# Fitting a minibinder to a bacterial DUF503 protein

The starting design is a helical minibinder of 90 residues that lies across the β-strands of its target, a bacterial DUF503 domain-containing protein.

Target sequence: MLVAVLIAELLFPDAASLKDKRRRLSGLVARIRANYPVSVAEVGGQDLWQRGTVGAALVTTDGRLARSMLDRIAGGIGRDGEVELLSSRVEFFYPEGSETE

Starting design: MSKEEKELRRLKNKALKKIFENWKKAAKSNKDIRKVMLAAIYIARIIEEAPVSKKLKKKLYKLLKASGKSLKGVKDFQDEALEEIAEYLQ

Here is the predicted structure of the unmutated complex.
Amino acid sequence: MLVAVLIAELLFPDAASLKDKRRRLSGLVARIRANYPVSVAEVGGQDLWQRGTVGAALVTTDGRLARSMLDRIAGGIGRDGEVELLSSRVEFFYPEGSETE
Amino acid sequence: MSKEEKELRRLKNKALKKIFENWKKAAKSNKDIRKVMLAAIYIARIIEEAPVSKKLKKKLYKLLKASGKSLKGVKDFQDEALEEIAEYLQ
């Protein structure tokens, strides 16, 4: 069993206000939640107009499937026209003793 | 990897393991527990990448371990950790 996490740093270059950024980010989060079996939330940058950090997490036994899924989420973010993906990182945590990092 | 870097990794993993164990116990009664692990891993990454001393990183990982009983606890720690990092860099 492992915990797999995607952390994505985002830029909203055309955001007109903090409210506009939060609306766009909330929509992105909702779409990911609807299409993927992950817990997803904004984890940083809440007070910034043009920046945000989104995280997605799942618990699984299949690390390859988890990486494929998280990579697909990141790719979808990168193709979203309202946001620019500045960076993404997939991390694994093995609470029961295996490390592959 | 140096001895100190191995120690930092061990402290990071200890903190995350403790928070996961708290989540495992509370999973049926707390909708936010998966968010707690996401927040904890994000904060652990901030600590790992911060341009601060290894001594401060060790302190912050030990405090992360202590904070991780709830999403509020982890979020409160995030604010404190960012303040300590900012003060170090002044």

The binder's second helix sets Leu38, Ile41 and Tyr42 against a largely nonpolar surface that includes target Val5, Ile7, Val43 and Ala57. At either end of this stretch, binder Arg34 hydrogen-bonds to target Ser39 and binder Glu49 pairs with target Arg89. From the first helix, Leu16 rests on target Phe93, and Phe20 on target Met1, Val3 and Pro95.

All structures and binding changes here come from a model's assessment of each interface, not from measurement.

## The central contacts and their surroundings

What does Q78F do in the binder's fourth helix?

Prediction: Computed binding drops sharply. Gln78 only grazes target Val43, yet with phenylalanine the model cannot place the binder reliably. A rigid ring may suit this edge less well than a flexible, polar side chain.

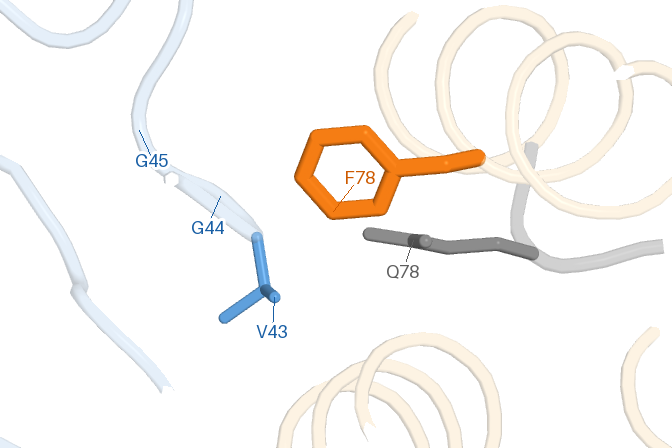
Q78F beside target Val43, Gly44 and Gly45, with the old side chain gray, the new one orange and target residues blue. Only one of the repeated predictions is pictured each time, with dashes for its possible hydrogen bonds; the text counts only contacts that most of the models share.

How does W23F, in the first helix, compare with the start?

Prediction: Computed binding goes far down. Trp23 has no lasting target contact, but the variant lacks a dependable binding position. The larger ring may support the binder's own fold.

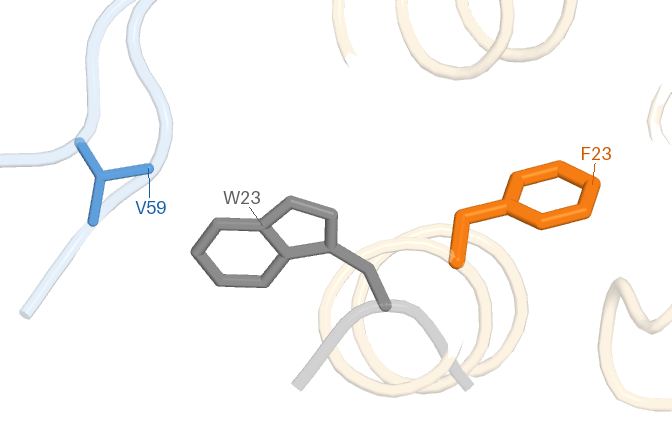
W23F overlaid on the starting pose, near target Val59.

What follows from E48M in the second helix?

Prediction: There is a large fall in computed binding. Glu48 does not consistently touch the target, and methionine leaves the docking uncertain. Losing a negative charge near target Arg89 could contribute.

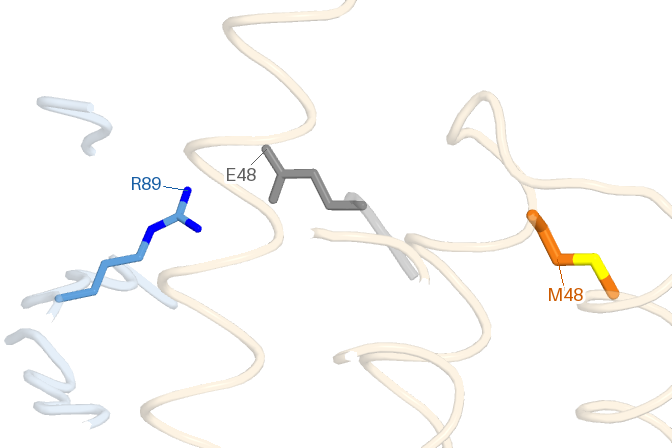
E48M overlaid on the starting pose, near target Arg89.

What if L16M makes a first-helix contact more flexible?

Prediction: Computed binding goes down steeply. Leu16 leans on target Phe93, whereas the methionine variant finds no convincing placement. Leucine's particular shape may matter against that ring.

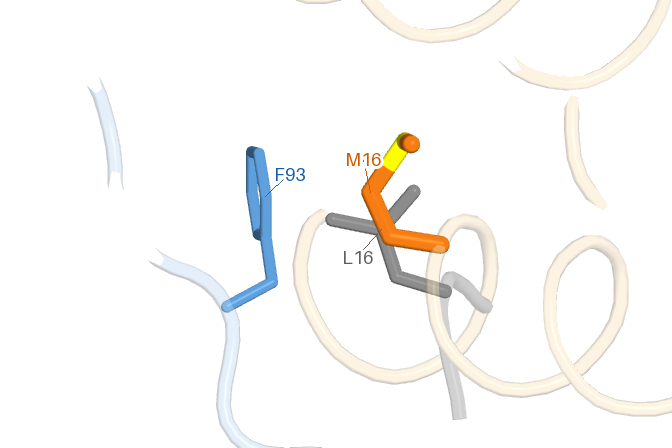
L16M beside target Phe93.

How does L38W fare at the center of the interface?

Prediction: It sends computed binding far down. Leu38 nestles against target Val43, Gly55 and Ala57, and with tryptophan no clear complex emerges. The shallow hollow over these residues probably cannot hold so large a ring.

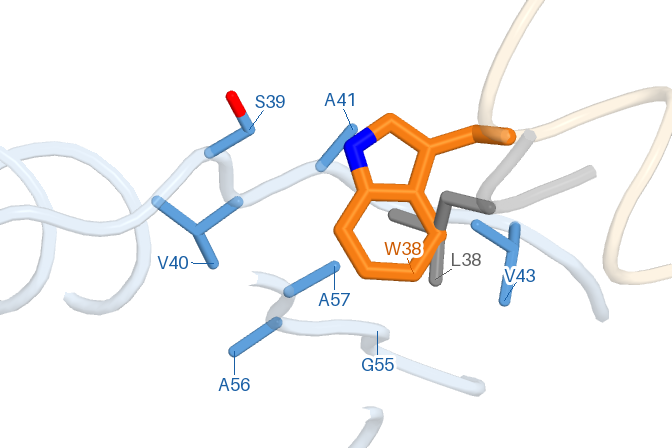
L38W among target Ser39, Ala41, Val43, Gly55 and Ala57.

What happens when K12I removes a charge from the first helix?

Prediction: Computed binding falls a long way. Lys12 has no regular partner on the target, so the contacts do not explain why isoleucine unsettles the modelled complex.

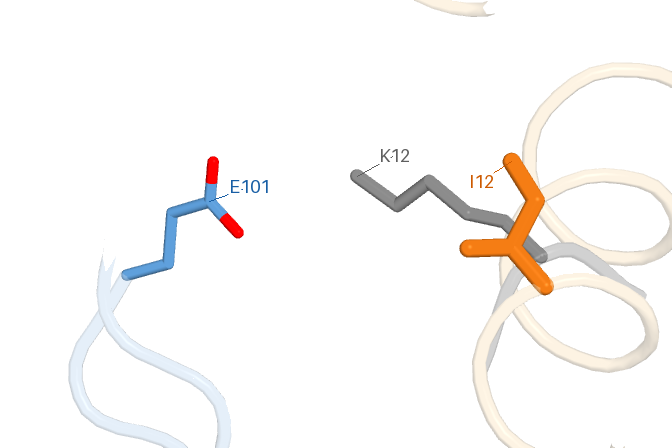
K12I superimposed on the starting pose, near target Glu101.

And K12R, which keeps the charge?

Prediction: Computed binding again goes far down, and the binder's position is uncertain. Positive charge alone appears insufficient to replace lysine. The starting design, still the running best, may simply be easy to disrupt.

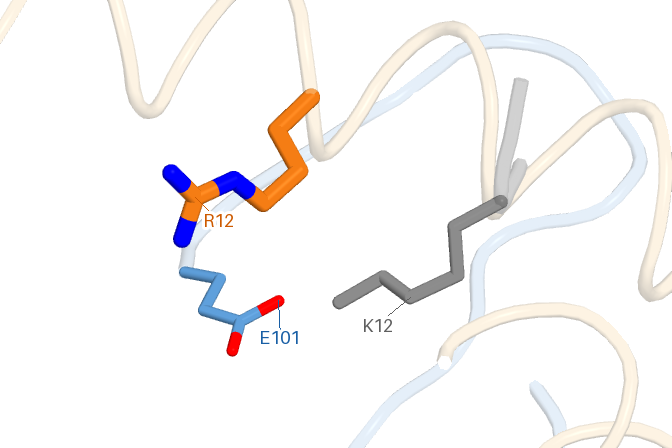
K12R superimposed on the starting pose, near target Glu101.

## The second helix along the strands

What comes of shortening a side chain with R34A?

Prediction: Computed binding goes up greatly. Arg34 touched and hydrogen-bonded to target Ser39, while Ala34 sits against target Ala57 and Leu58. Binder Asn30 and Ile33 now reach target Val59, and binder Lys31 gains a backbone hydrogen bond with Ser39. Removing the long arginine seems to let this end of the helix settle closer. This variant becomes the running best, and R34A is carried forward.

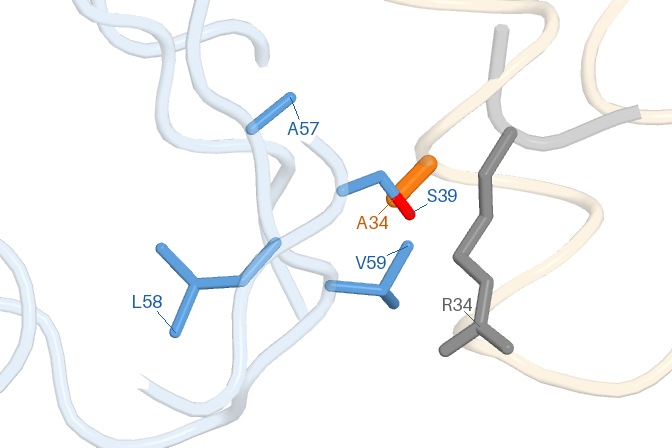
R34A with target Ser39, Ala57, Leu58 and Val59.

What does Y42T do on that background?

Prediction: Computed binding goes down. Tyr42 covers target Ile7, Val43, Gly44 and Thr53, but threonine reaches only Val43. The Lys31 bond to target Ser39 disappears, as does a hydrogen bond that binder Gln78 makes to the Val43 backbone in the running best. Spanning this patch probably takes a broad ring.

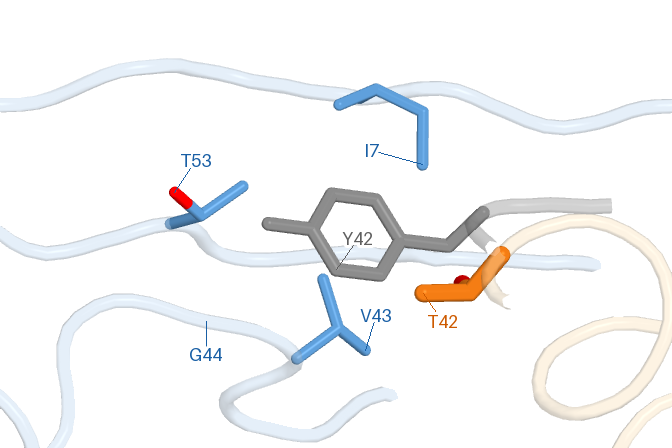
Y42T with target Ile7, Val43, Gly44 and Thr53.

Does moving a side chain's branch point with L38I matter?

Prediction: Yes, computed binding declines sharply. Ile38 keeps leucine's partners and adds target Val5 and Ala56. Meanwhile, binder Ile41 gains target Glu91, and binder Tyr42 loses target Gly44. More contact need not mean a better fit, and branching next to the backbone may shift how the helix lies.

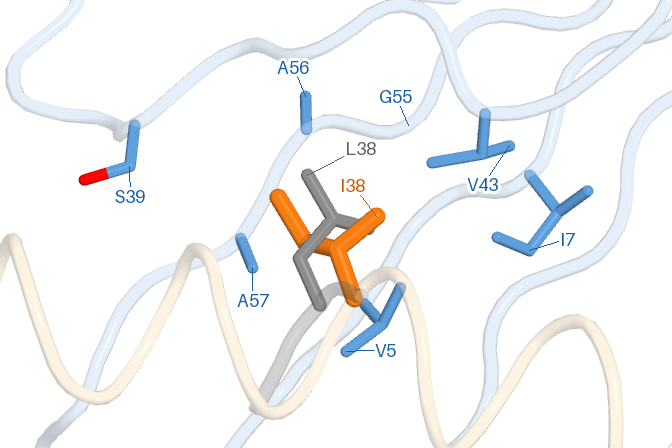
L38I among target Val5, Val43, Gly55, Ala56 and Ala57.

What about trimming one carbon with I41V?

Prediction: The mutation lowers computed binding. Both residues touch target Val5, so the contacts offer no clear reason. Valine may fill the space less completely.

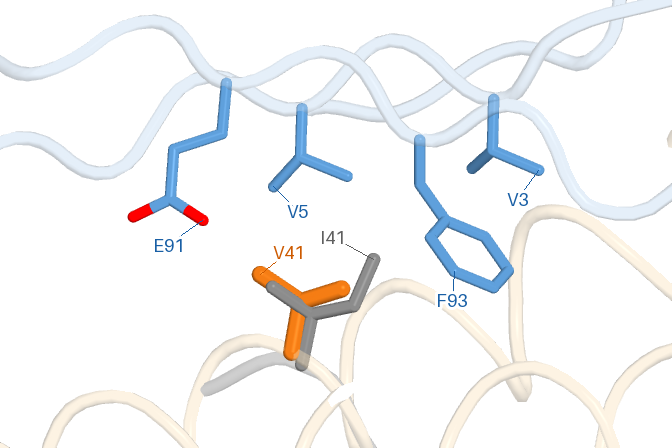
I41V near target Val3, Val5, Glu91 and Phe93.

How is the aromatic ring of L38F received?

Prediction: Computed binding ends up far below the running best. Phe38 adds target Val5 to leucine's contacts, but binder Tyr42 leaves target Gly44, and the hydrogen bonds from binder Lys31 and Gln78 are lost. The ring may prop the helix away from the strands.

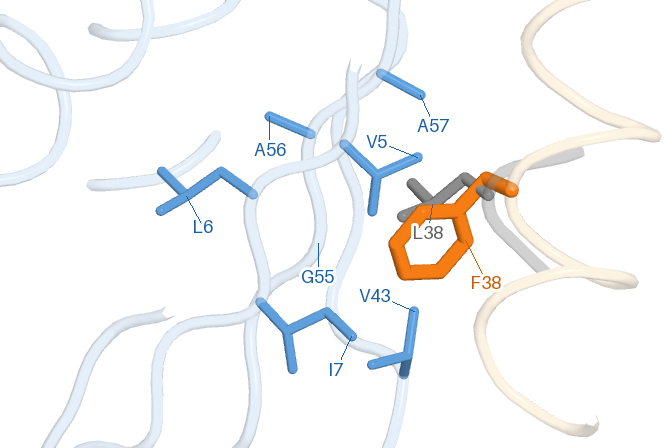
L38F among target Val5, Val43, Gly55 and Ala57.

What does K35H change beside target Ser39?

Prediction: Computed binding stays about level. Lys35 hardly reaches Ser39, whereas His35 hydrogen-bonds to it. Binder Lys31 loses its backbone bond to the same serine, so the changes may cancel. The running best keeps lysine.

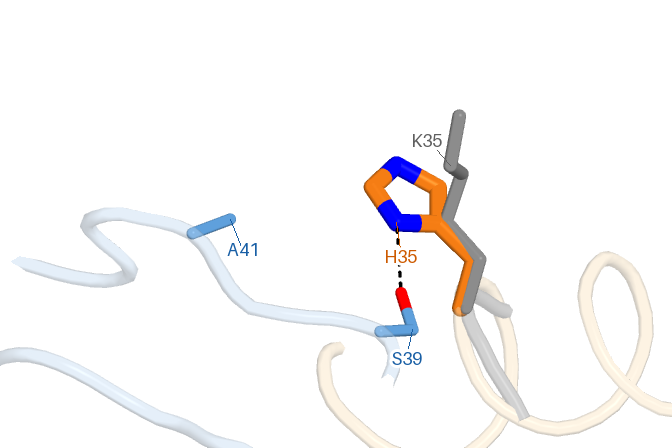
K35H beside target Ser39 and Ala41.

And a nonpolar residue there, with K35L?

Prediction: Computed binding goes up. Leu35 lies against target Ser39 and the Lys31 bond survives, although binder Leu38 loses touch with target Ala57. Given the histidine result, the benefit plausibly comes from adding packing without displacing an existing bond. The running best is now R34A+K35L.

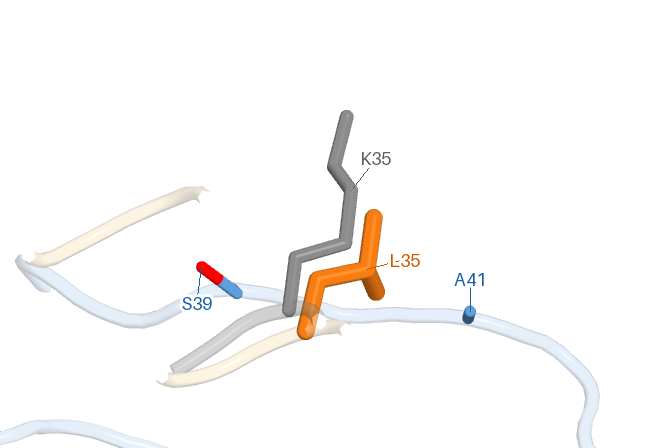
K35L beside target Ser39 and Ala41.

What happens when Y42F removes a hydroxyl group?

Prediction: Computed binding is essentially unchanged. Phe42 covers the same target residues as tyrosine, while binder Arg45 switches its salt bridge from target Glu9 to Glu91. Together with Y42T, this suggests that the ring matters more than the hydroxyl. Tyr42 stays in the running best.

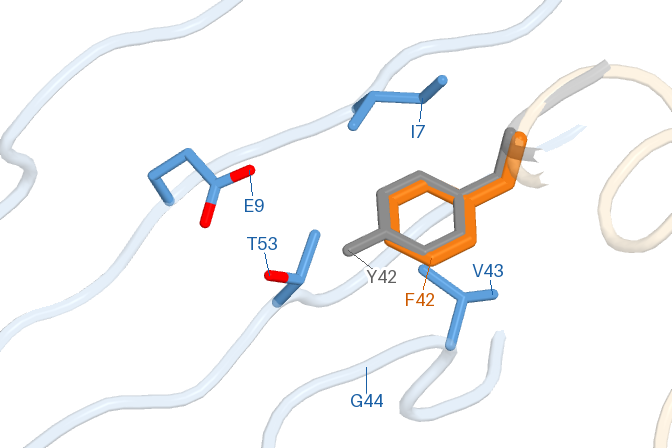
Y42F with target Ile7, Glu9, Val43, Gly44 and Thr53.

## The flanks of the interface

How does the shorter side chain of L16V perform?

Prediction: Computed binding drops heavily. Val16 still meets target Phe93, and binder Phe20 now touches that ring too, but binder Leu35 comes off target Ser39. The binder may tilt to compensate. As with methionine, being nonpolar does not seem enough to replace leucine.

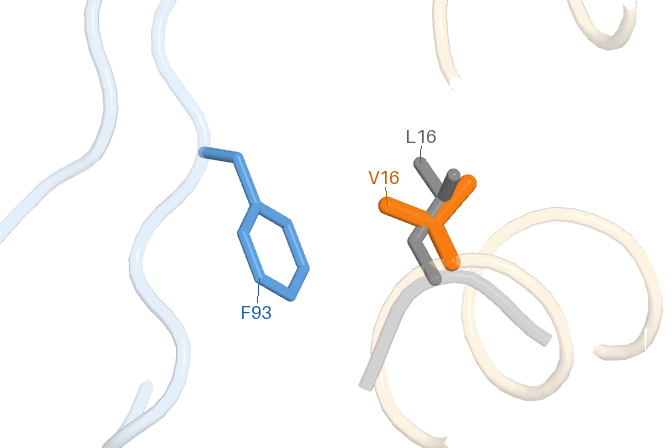
L16V beside target Phe93.

What does the added bulk of A39W do in the second helix?

Prediction: Computed binding rises. Ala39 makes no sustained target contact, while Trp39 spreads over target Ala41, Glu42 and Val43. Its broad ring likely covers strand surface that alanine leaves exposed. The mutation joins the running best.

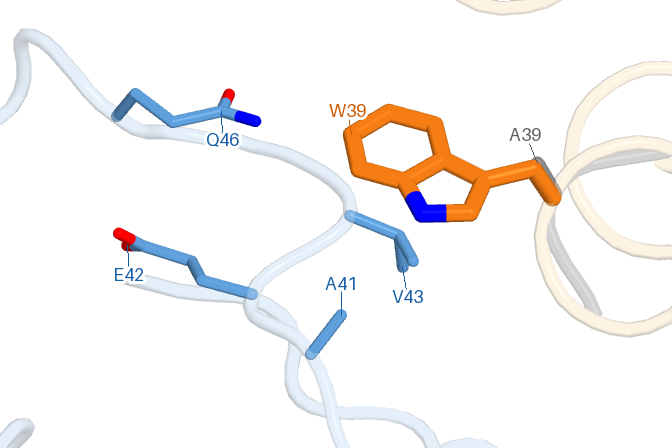
A39W with target Ala41, Glu42, Val43 and Gln46.

## The whole interface

The best design overall is R34A+K35L+A39W, with computed binding far above the start.

Final design: MSKEEKELRRLKNKALKKIFENWKKAAKSNKDIALVMLWAIYIARIIEEAPVSKKLKKKLYKLLKASGKSLKGVKDFQDEALEEIAEYLQ

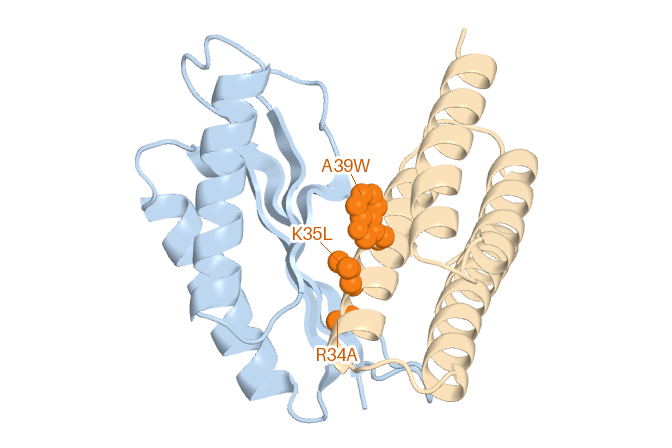
The final complex, with the target pale blue, the binder pale orange and the side chains of R34A+K35L+A39W as orange spheres.

The predictions favor a helix lying close along the target's strands, with mostly nonpolar side chains sized to each site. On the binder, that means a small alanine at 34, leucine at 35 and 38, a broad tryptophan at 39, isoleucine over valine at 41, and tyrosine or phenylalanine at 42. Binder Leu16, Phe20 and Met37 cover the area around target Val3 and Phe93, while binder Lys31 and Gln78 supply hydrogen bonds to target Ser39 and Val43.

They disfavor a long arginine at binder position 34, aromatic rings or isoleucine at 38, a short threonine at 42, and methionine or valine at 16. Binder Lys12, Trp23, Glu48 and Gln78 also deserve caution, since every replacement tried in the starting design sharply lowers computed binding despite their having little or no target contact there.